The binder covered a broad, largely hydrophobic surface on an oyster (Ostreidae) sulfhydryl light chain, with acidic residues around its edges. Both halves of the target chain contributed to that surface. The sequence used may be just one domain of the protein.

Target sequence: MCEITDSQREDIKSAFNLFDKDNSGFIDAAELKTVLQTLKQNPTDKDVEDMIAELDKNGNKKIEYDEFEKFMADKFKSPDEAEEEMRNAFKIFDKDGSGKIDAKELRHAMKSLGETMTDGEVDEMIKAADQDSDGKVDYSEFVKIMMK

Starting binder, 93 residues: SLYKRLLGLAGWMYLFILAILKVLKERFPESREFFEEEEREFRRFYEDFRREFERFRRRGERRGARELYEEFKRAFRANKIALQFVKWLLESQ

In silico complex, binder last:
């Protein structure tokens, strides 16, 4: 398996803790079903069992932290999944498909997300991300913020 | 300044989470209420971060401001991972 950093491991553990409400150290079928019902899904018991089986390597019908970590670490290494998420989010900002986000586009995106910031704050966001000082943020600069 | 740079980067991370949530709400409209609650919670978290960050800035406490930023960044990364797992759960339906 690919090596992940201690920081990445800690981040995955923090995410796992969001689902392991009782701090048991695992996510069982009942907890997973509850999450899916909160998502307004109507899972069958077989649906839940099949999902657990995707992660459950030792056959105990539970998702333990190490199984969750391994599954999610593969997500960090899978460029197709990370790339899709990144591109979908970037489209919120880059409506015209130019591959770059300027201050005007950022203000428009903020409005669509229900946010308002001052012109100064928008300018400072652009400056914080803009490595080549062209007044715009390209996809590679966007990725650097989100992946580091 | 250090403060402006860190606050700018946190702003991008914040908007990224909102953008992910917008995409997920559109893709999985039956789960919209869940994503709207997550959105409200992360907005509160960001506002709390900004308020505390401003306190460190006004006192000139650069190390405290950087540490608060790193805490925000860790929460951002954890939420990203959690949303990826939720997405996988929904795609498996």
């Amino acid at each position: 398996m690919c090596e992940i950093t201690d920081s990445q491991r800690e981040d995955i553990k923090s995410a796992f803790n969001l689902f392991d409400k009782d701090n048991s150290g695992f996510i069982d079928a009942a907890e997973l079903k509850t999450v899916l019902q909160t998502l307004k899904q109507n899972p069958t018991d077989k649906d839940v069992e099949d999902m657990i089986a995707e992660l459950d390597k030792n056959g105990n019908k539970k998702i333990e932290y190490d199984e969750f970590e391994k599954f999610m670490a593969d997500k960090f290494k899978s460029p197709d999944e990370a790339e899709e998420e990144m591109r979908n989010a970037f489209k919120i900002f880059d409506k015209d498909g130019s591959g770059k986000i300027d201050a005007k586009e950022l203000r428009h995106a903020m409005k669509s997300l229900g946010e308002t910031m001052t012109d100064g704050e928008v300018d400072e966001m652009i400056k914080a991300a803009d490595q080549d000082s062209d007044g715009k943020v390209d996809y590679s600069e966007f990725v650097k913020i989100m992946m580091k | 300044s250090l403060y402006k740079r860190l606050l700018g980067l946190a702003g991008w991370m914040y908007l990224f989470i909102l953008a992910i949530l917008k995409v997920l709400k559109e893709r999985f409209p039956e789960s919209r209420e869940f994503f709207e609650e997550e959105e409200r919670e992360f907005r509160r978290f960001y506002e709390d971060f900004r308020r505390e960050f401003e306190r460190f800035r006004r006192r000139g406490e650069r190390r405290g401001a950087r540490e608060l930023y790193e805490e925000f960044k860790r929460a951002f990364r954890a939420n990203k991972i959690a949303l990826q797992f939720v997405k996988w759960l929904l795609e498996s339906q």

All structures and binding effects here came from computation, with no measurement behind them.

The binder had three helices. Helix 1 lay along the target's C-terminal half, burying W12 among target residues including F93, I101, L106, M125 and F142, with binder L15 and F16 close by. Helix 3 set I81, F85 and W88 against the target's N-terminal half, while helix 2 reached the edges of the site. Each candidate carried binder mutations made on the best design so far, which I'll call the parent.

For the R74H+F85M candidate, we'd expect binding on par with the parent's. In helix 3, H74 hydrogen-bonded to target D11 and S14, where the arginine had only grazed D11. M85 kept target F19 and F68 but lost the phenylalanine's hold on F71 and M72. A polar gain may have offset a hydrophobic loss, and the starting design remained the parent.

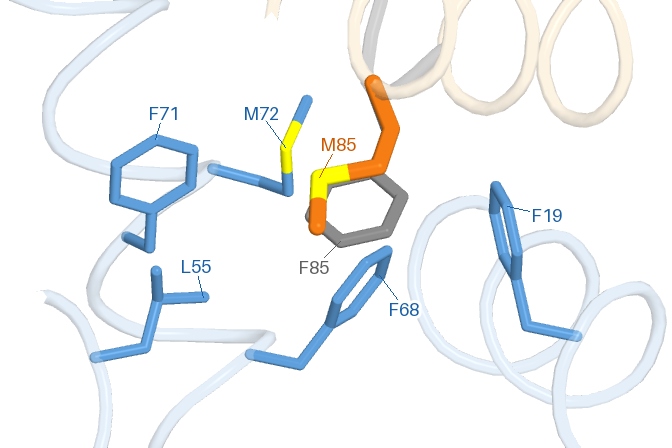
F85M beside target F19, F68, F71 and M72, with the old side chain gray, the new one orange and target residues blue. Throughout, dashed lines are the polar contacts of just the one model drawn; only those that persist from model to model count as bonds in the text.

L18M+V23L was evaluated next and gave a tighter predicted binder than the parent. Both positions are in helix 1. V23 had hardly reached target I92, whereas the longer leucine rested against I92 and N88. M18 made less contact with target L113 and E115 than L18 had. The leucine's reach is the likelier source of the gain, though neither mutation was tried alone. This candidate became the parent.

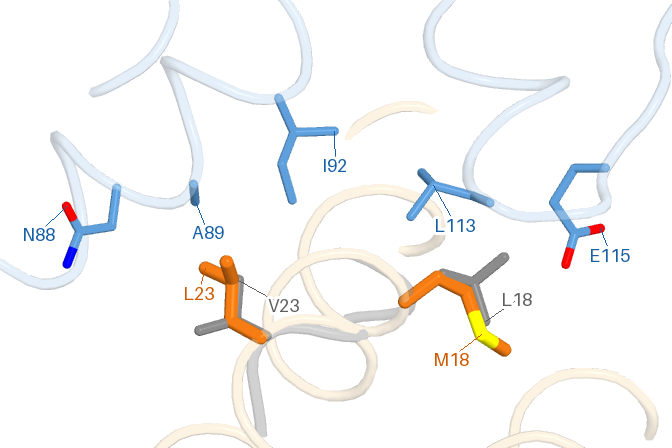
V23L and L18M with target N88, A89, I92, L113 and E115.

The call on F16Y+E54R+R77H was a predicted affinity gain. Y16 kept the ring's contacts with target M86, A89, F142 and M146, and its hydroxyl hydrogen-bonded to E85. In helix 2, R54 formed a salt bridge with target E121, where the glutamate had made no lasting contact. H77, in helix 3, gave up a salt bridge to target D11 but stayed against D11 and K148. Any of these could have contributed, and all were carried into the new parent.

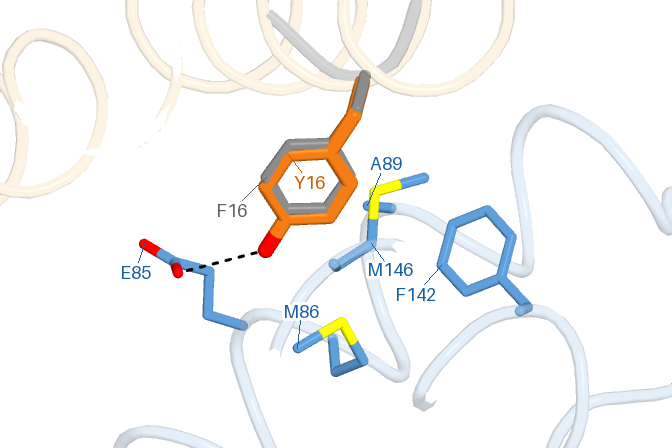
F16Y with target E85, M86, A89, F142 and M146.

With E30Y+L90M, we'd expect binding much like the parent's. Loop position 30 only skimmed target L39 and K40 with either residue. Near the end of helix 3, M90 met target L39 and Q41 just as leucine had, so one hydrophobic side chain apparently stood in for another. Neither mutation was kept.

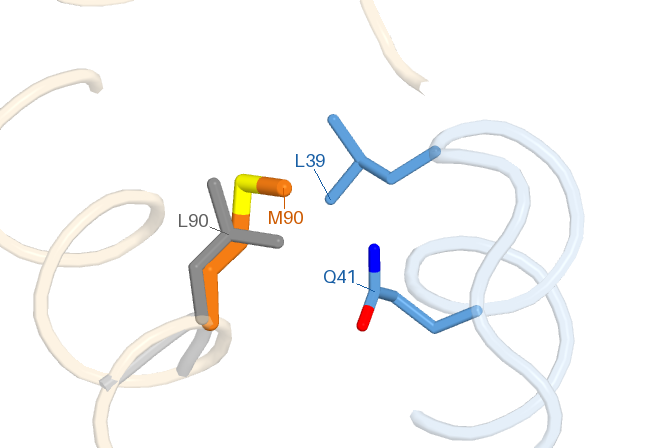
L90M with target L39 and Q41.

M18Q+K73E produced a binder predicted to be about as tight as the parent. Like methionine, Q18 only brushed target L113 and E115. In helix 3, E73 lost the lysine's contact with K148, the target's last residue. Both positions seemed peripheral, and the parent stood.

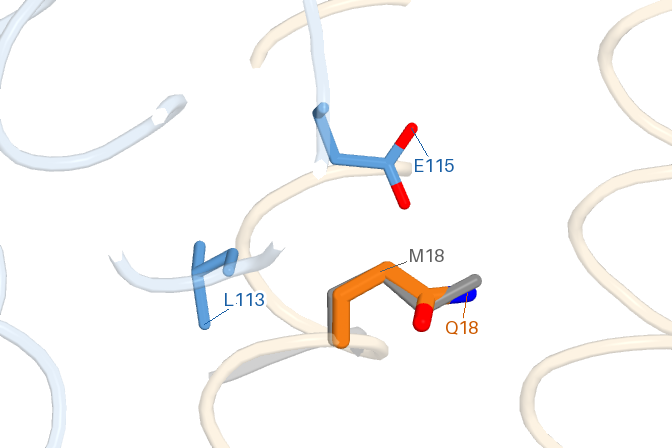
M18Q with target L113 and E115.

G11A+E30R+E47R was flagged for a predicted affinity loss. Each new side chain added something: A11 in helix 1 pressed on target M125, R30 hydrogen-bonded to Q41, and R47 in helix 2 formed a salt bridge with E115. However, binder W12 lost target F93, and binder M13 lost target I145. Even a methyl group in place of glycine may have nudged helix 1 out of its seat.

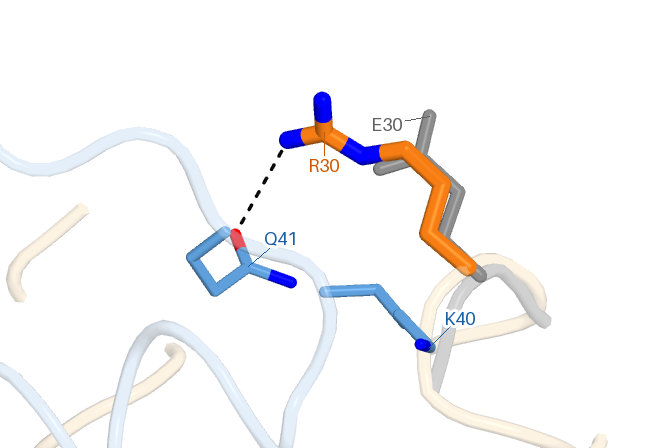
E30R with target K40 and Q41.

For E30K+F34Q, the expected binding matched the parent's. K30 stayed at the fringe of the site, and Q34 in helix 2 lay against target T38 and L39 as the phenylalanine had. An aromatic ring seemed unnecessary there. The parent was retained.

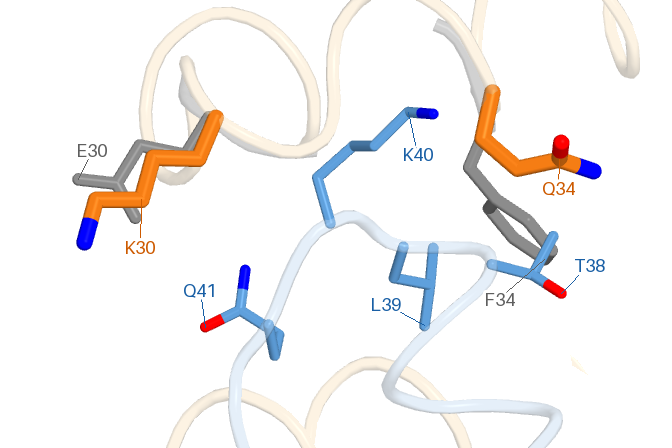
F34Q and E30K with target T38, L39, K40 and Q41.

Y16F+I20L+Q84S came out about as tight as the parent in the prediction and was not adopted. Restoring F16 removed the hydrogen bond to target E85 but preserved the hydrophobic contacts. L20 in helix 1 met E85 as isoleucine had, and position 84 in helix 3 remained marginal. This suggests that the ring at 16 mattered more than its hydroxyl.

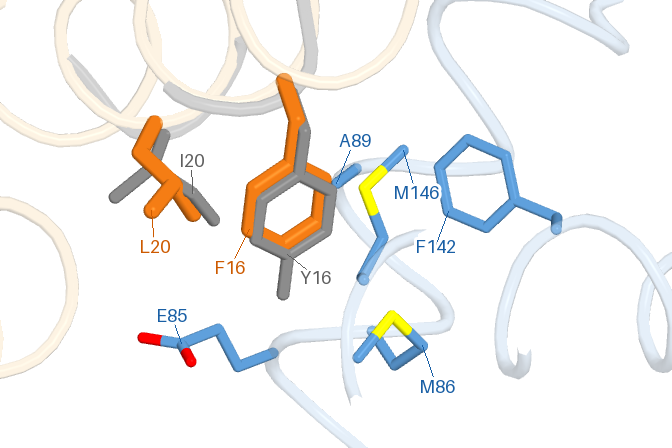
Y16F and I20L with target E85, M86, A89, F142 and M146.

The forecast for M18W+K80R+Q84M was a loss of affinity. W18 reached target I92, F93 and L113, and M84 reached M72 and K75. In helix 3, R80 traded the lysine's hydrogen bond to the backbone of target M146 for a salt bridge with E85. Meanwhile binder W12 lost target F93, so the new tryptophan may have been competing with the existing anchor.

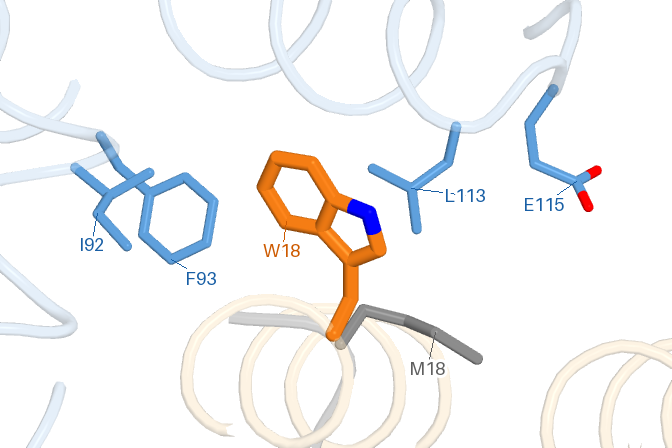
M18W with target I92, F93, L113 and E115.

For L9I+L23M+R50I, we'd expect weaker binding than the parent's. In helix 1, the β-branched I9 made only glancing contact with target A128 and I145, where leucine had fitted closely. I50 in helix 2 could not keep the arginine's salt bridge to target E121. M23 retained target N88 and I92 and added A89, which makes the other two mutations likelier causes.

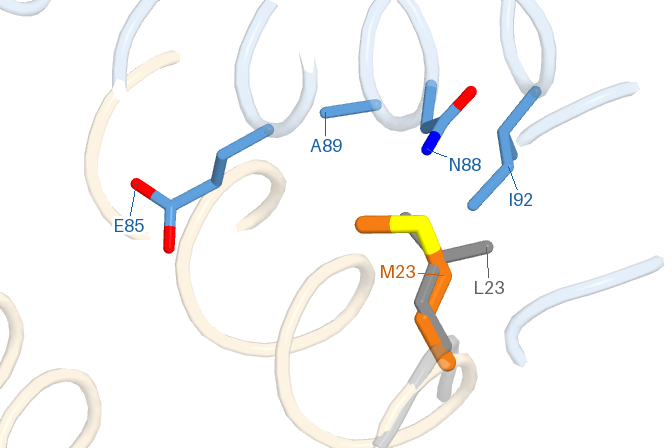
L23M with target E85, N88, A89 and I92.

A19Y+I81M gave a looser predicted binder than the parent. In helix 1, Y19 filled the space by target A89, I92 and L113, but binder Y16 and I20 lost their contacts with target E85, and binder L23 lost N88. The ring may have propped that end of the helix away. M81 also gave up the isoleucine's contacts with target D11 and A15.

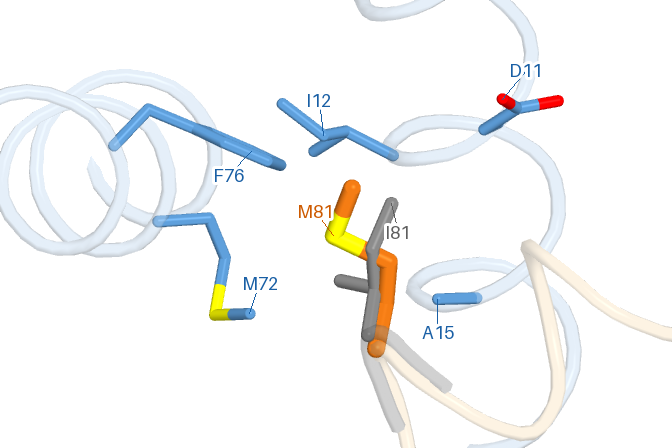
I81M with target D11, I12, A15, M72 and F76.

L9F+Y16R+I20K was flagged for a large predicted drop in affinity. R16 lost target A89 and F142 and put a charge in a hydrophobic pocket, a plausible major cost. F9 kept the leucine's partners and K20 formed a salt bridge with target E85, but binder W12 and M13 again lost target F93 and I145, respectively.

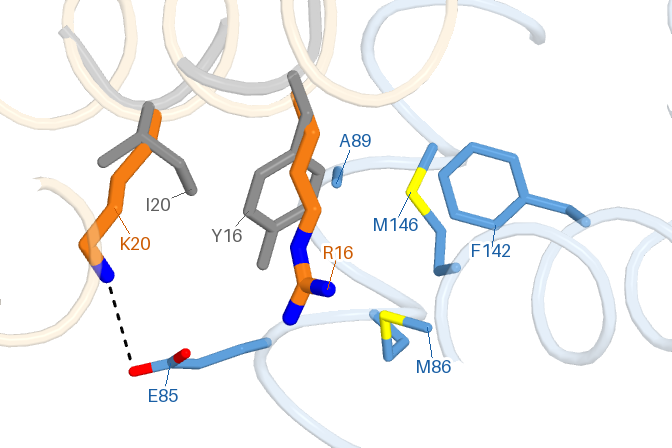
Y16R and I20K with target E85, M86, A89, F142 and M146.

With M18D+S31A+Q84W, we'd expect far weaker binding than the parent's. D18 placed a carboxylate against hydrophobic target L113, near acidic E115. In the loop after helix 1, A31 could not make the serine's hydrogen bond to the backbone of target L39. Either may have hurt, although W84 gained target M72, K75, F76 and E85. The contacts alone don't explain so large a drop.

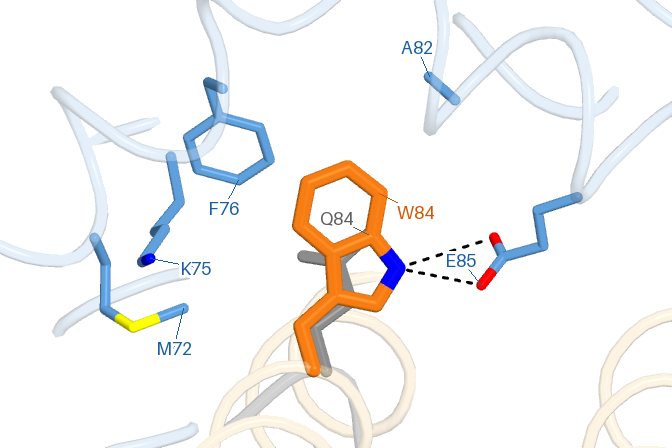
Q84W with target M72, K75, F76 and E85.

G8I+S31L yielded a binder predicted to be much looser than the parent. I8 pushed against target E124, M125 and A128, which the helix 1 glycine had scarcely met. Its binder neighbors L9, W12 and M13 lost target A128, F93 and I145, respectively, as if the helix had been wedged outward. L31 added target K40 but lacked the serine's backbone hydrogen bond.

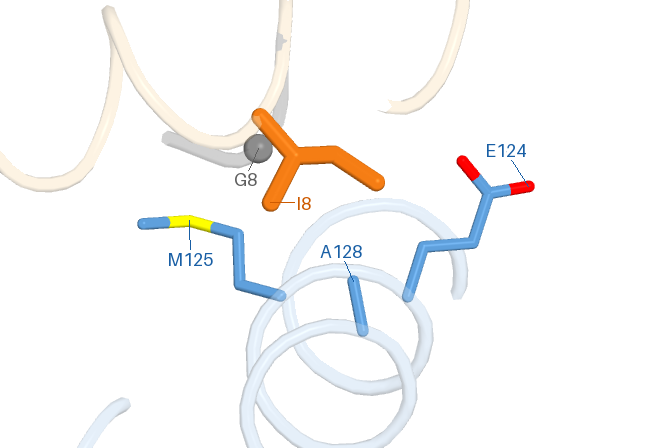
G8I with target E124, M125 and A128.

The flag on L15W+A78R was a predicted affinity loss. W15 kept target F93 and M110 but lost E115, M117 and M125, suggesting that the rigid indole fitted this pocket less well than leucine. In helix 3, R78 extended the alanine's contact with target S14 to A15 and L18. Binder R5 also ended up near target K148, an unfavorable pairing of like charges.

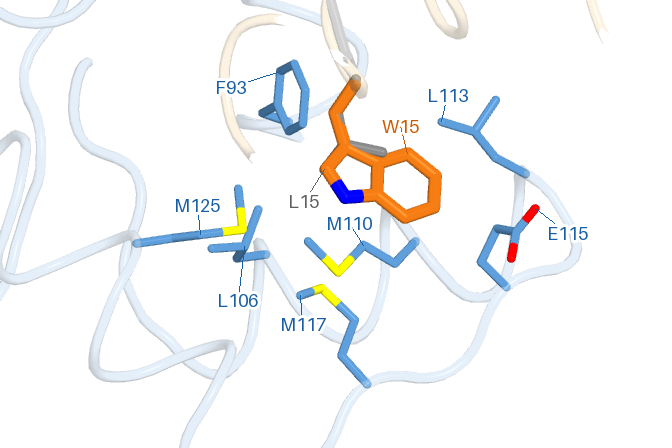
L15W with target F93, M110, E115, M117 and M125.

For G8R+I81D+Q93R, the expected binding was far below the parent's. All three formed salt bridges: R8 with target E124, D81 with K77, and the terminal R93 with D47. Yet of the isoleucine's partners, D81 kept only target M72, and position 8 again carried bulk while binder M13 lost target I145. The ion pairs apparently could not pay for the lost hydrophobic packing.

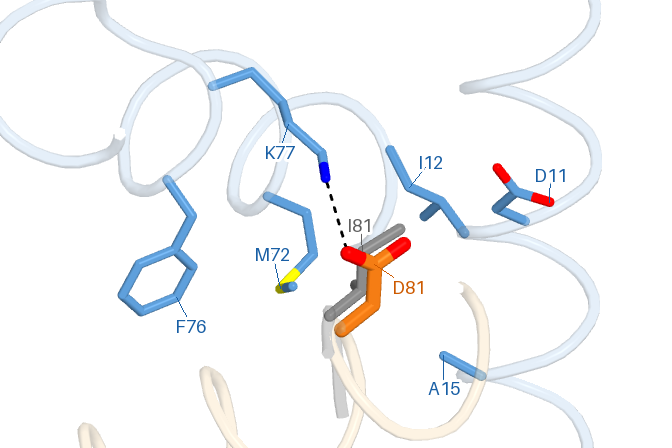
I81D with target D11, I12, A15, M72, F76 and K77.

A19H+L89G made a looser binder than the parent, according to the prediction. Like tyrosine before it, H19 settled against target A89, I92 and L113 while binder I20 and L23 lost target contacts. G89 removed the leucine that had reached target L32, and glycine may also have destabilized helix 3.

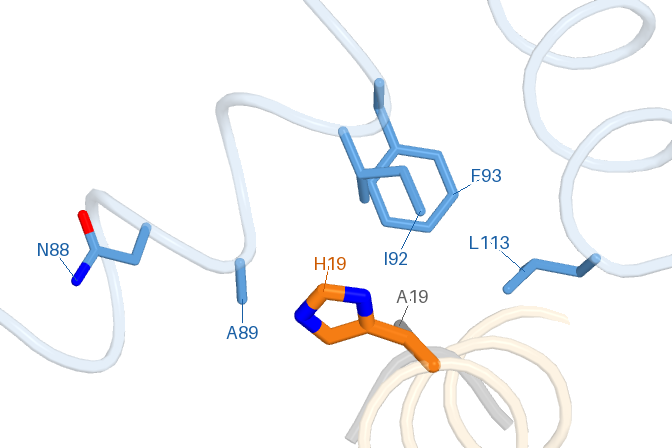
A19H with target N88, A89, I92, F93 and L113.

K22E+S31D+K73Y was marked as a predicted loss of affinity. E22 in helix 1 and Y73 kept the lysines' contacts with target L113 and K148, though E22 added negative charge facing an acidic target. D31 hydrogen-bonded to target Q41 instead of the L39 backbone, and binder W12 lost target F93. The individual causes could not be separated.

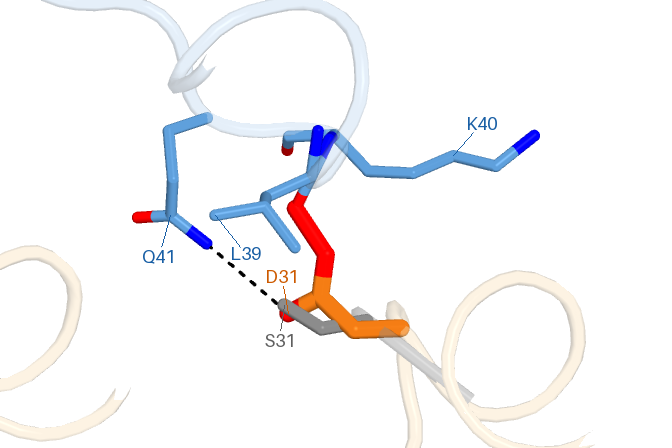
S31D with target L39, K40 and Q41.

The best design overall was the start plus F16Y+L18M+V23L+E54R+R77H. It was predicted to bind more tightly than the start, with a confidently modelled interface.

Final binder: SLYKRLLGLAGWMYLYIMAILKLLKERFPESREFFEEEEREFRRFYEDFRREFRRFRRRGERRGARELYEEFKRAFHANKIALQFVKWLLESQ

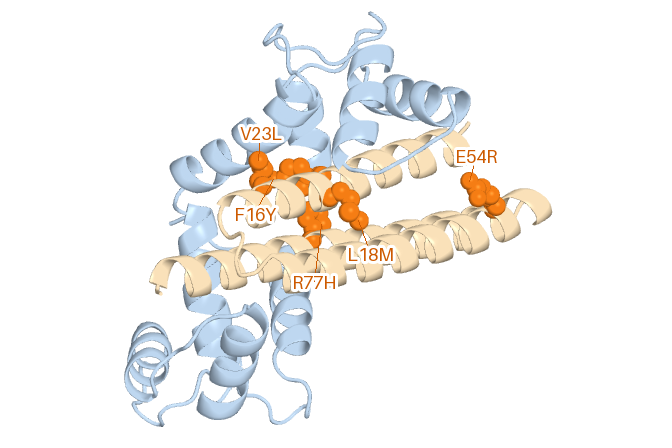
The whole final complex, with the target pale blue, the binder pale orange and side chains that differ from the start as orange spheres.

Since mutations always came in groups, advice on single positions is inference. Above all, the predictions favored a closely seated helix 1, with W12 deep in its pocket, leucines at 9 and 15, and phenylalanine or tyrosine at 16. Every candidate in which W12 lost target F93 was predicted to bind more weakly. Glycine at 8 and 11 and alanine at 19 appeared to leave room for that fit, while leucine at 23 reached target I92.

On helix 3, the predictions favored hydrophobic side chains against the target's N-terminal half: I81, phenylalanine or perhaps methionine at 85, and L89, alongside W88, which was never varied. At the edges, they favored serine at 31 for its hydrogen bond to the target's L39 backbone, and arginines at 50 and 54 facing target E121. Binder positions 30, 34 and 90 looked more forgiving.

The changes to avoid, on these predictions, were charges at binder positions 16 and 81, and extra bulk where helix 1 already lay close to the target. New contacts, even salt bridges, repeatedly failed to compensate when the existing hydrophobic anchors were disturbed.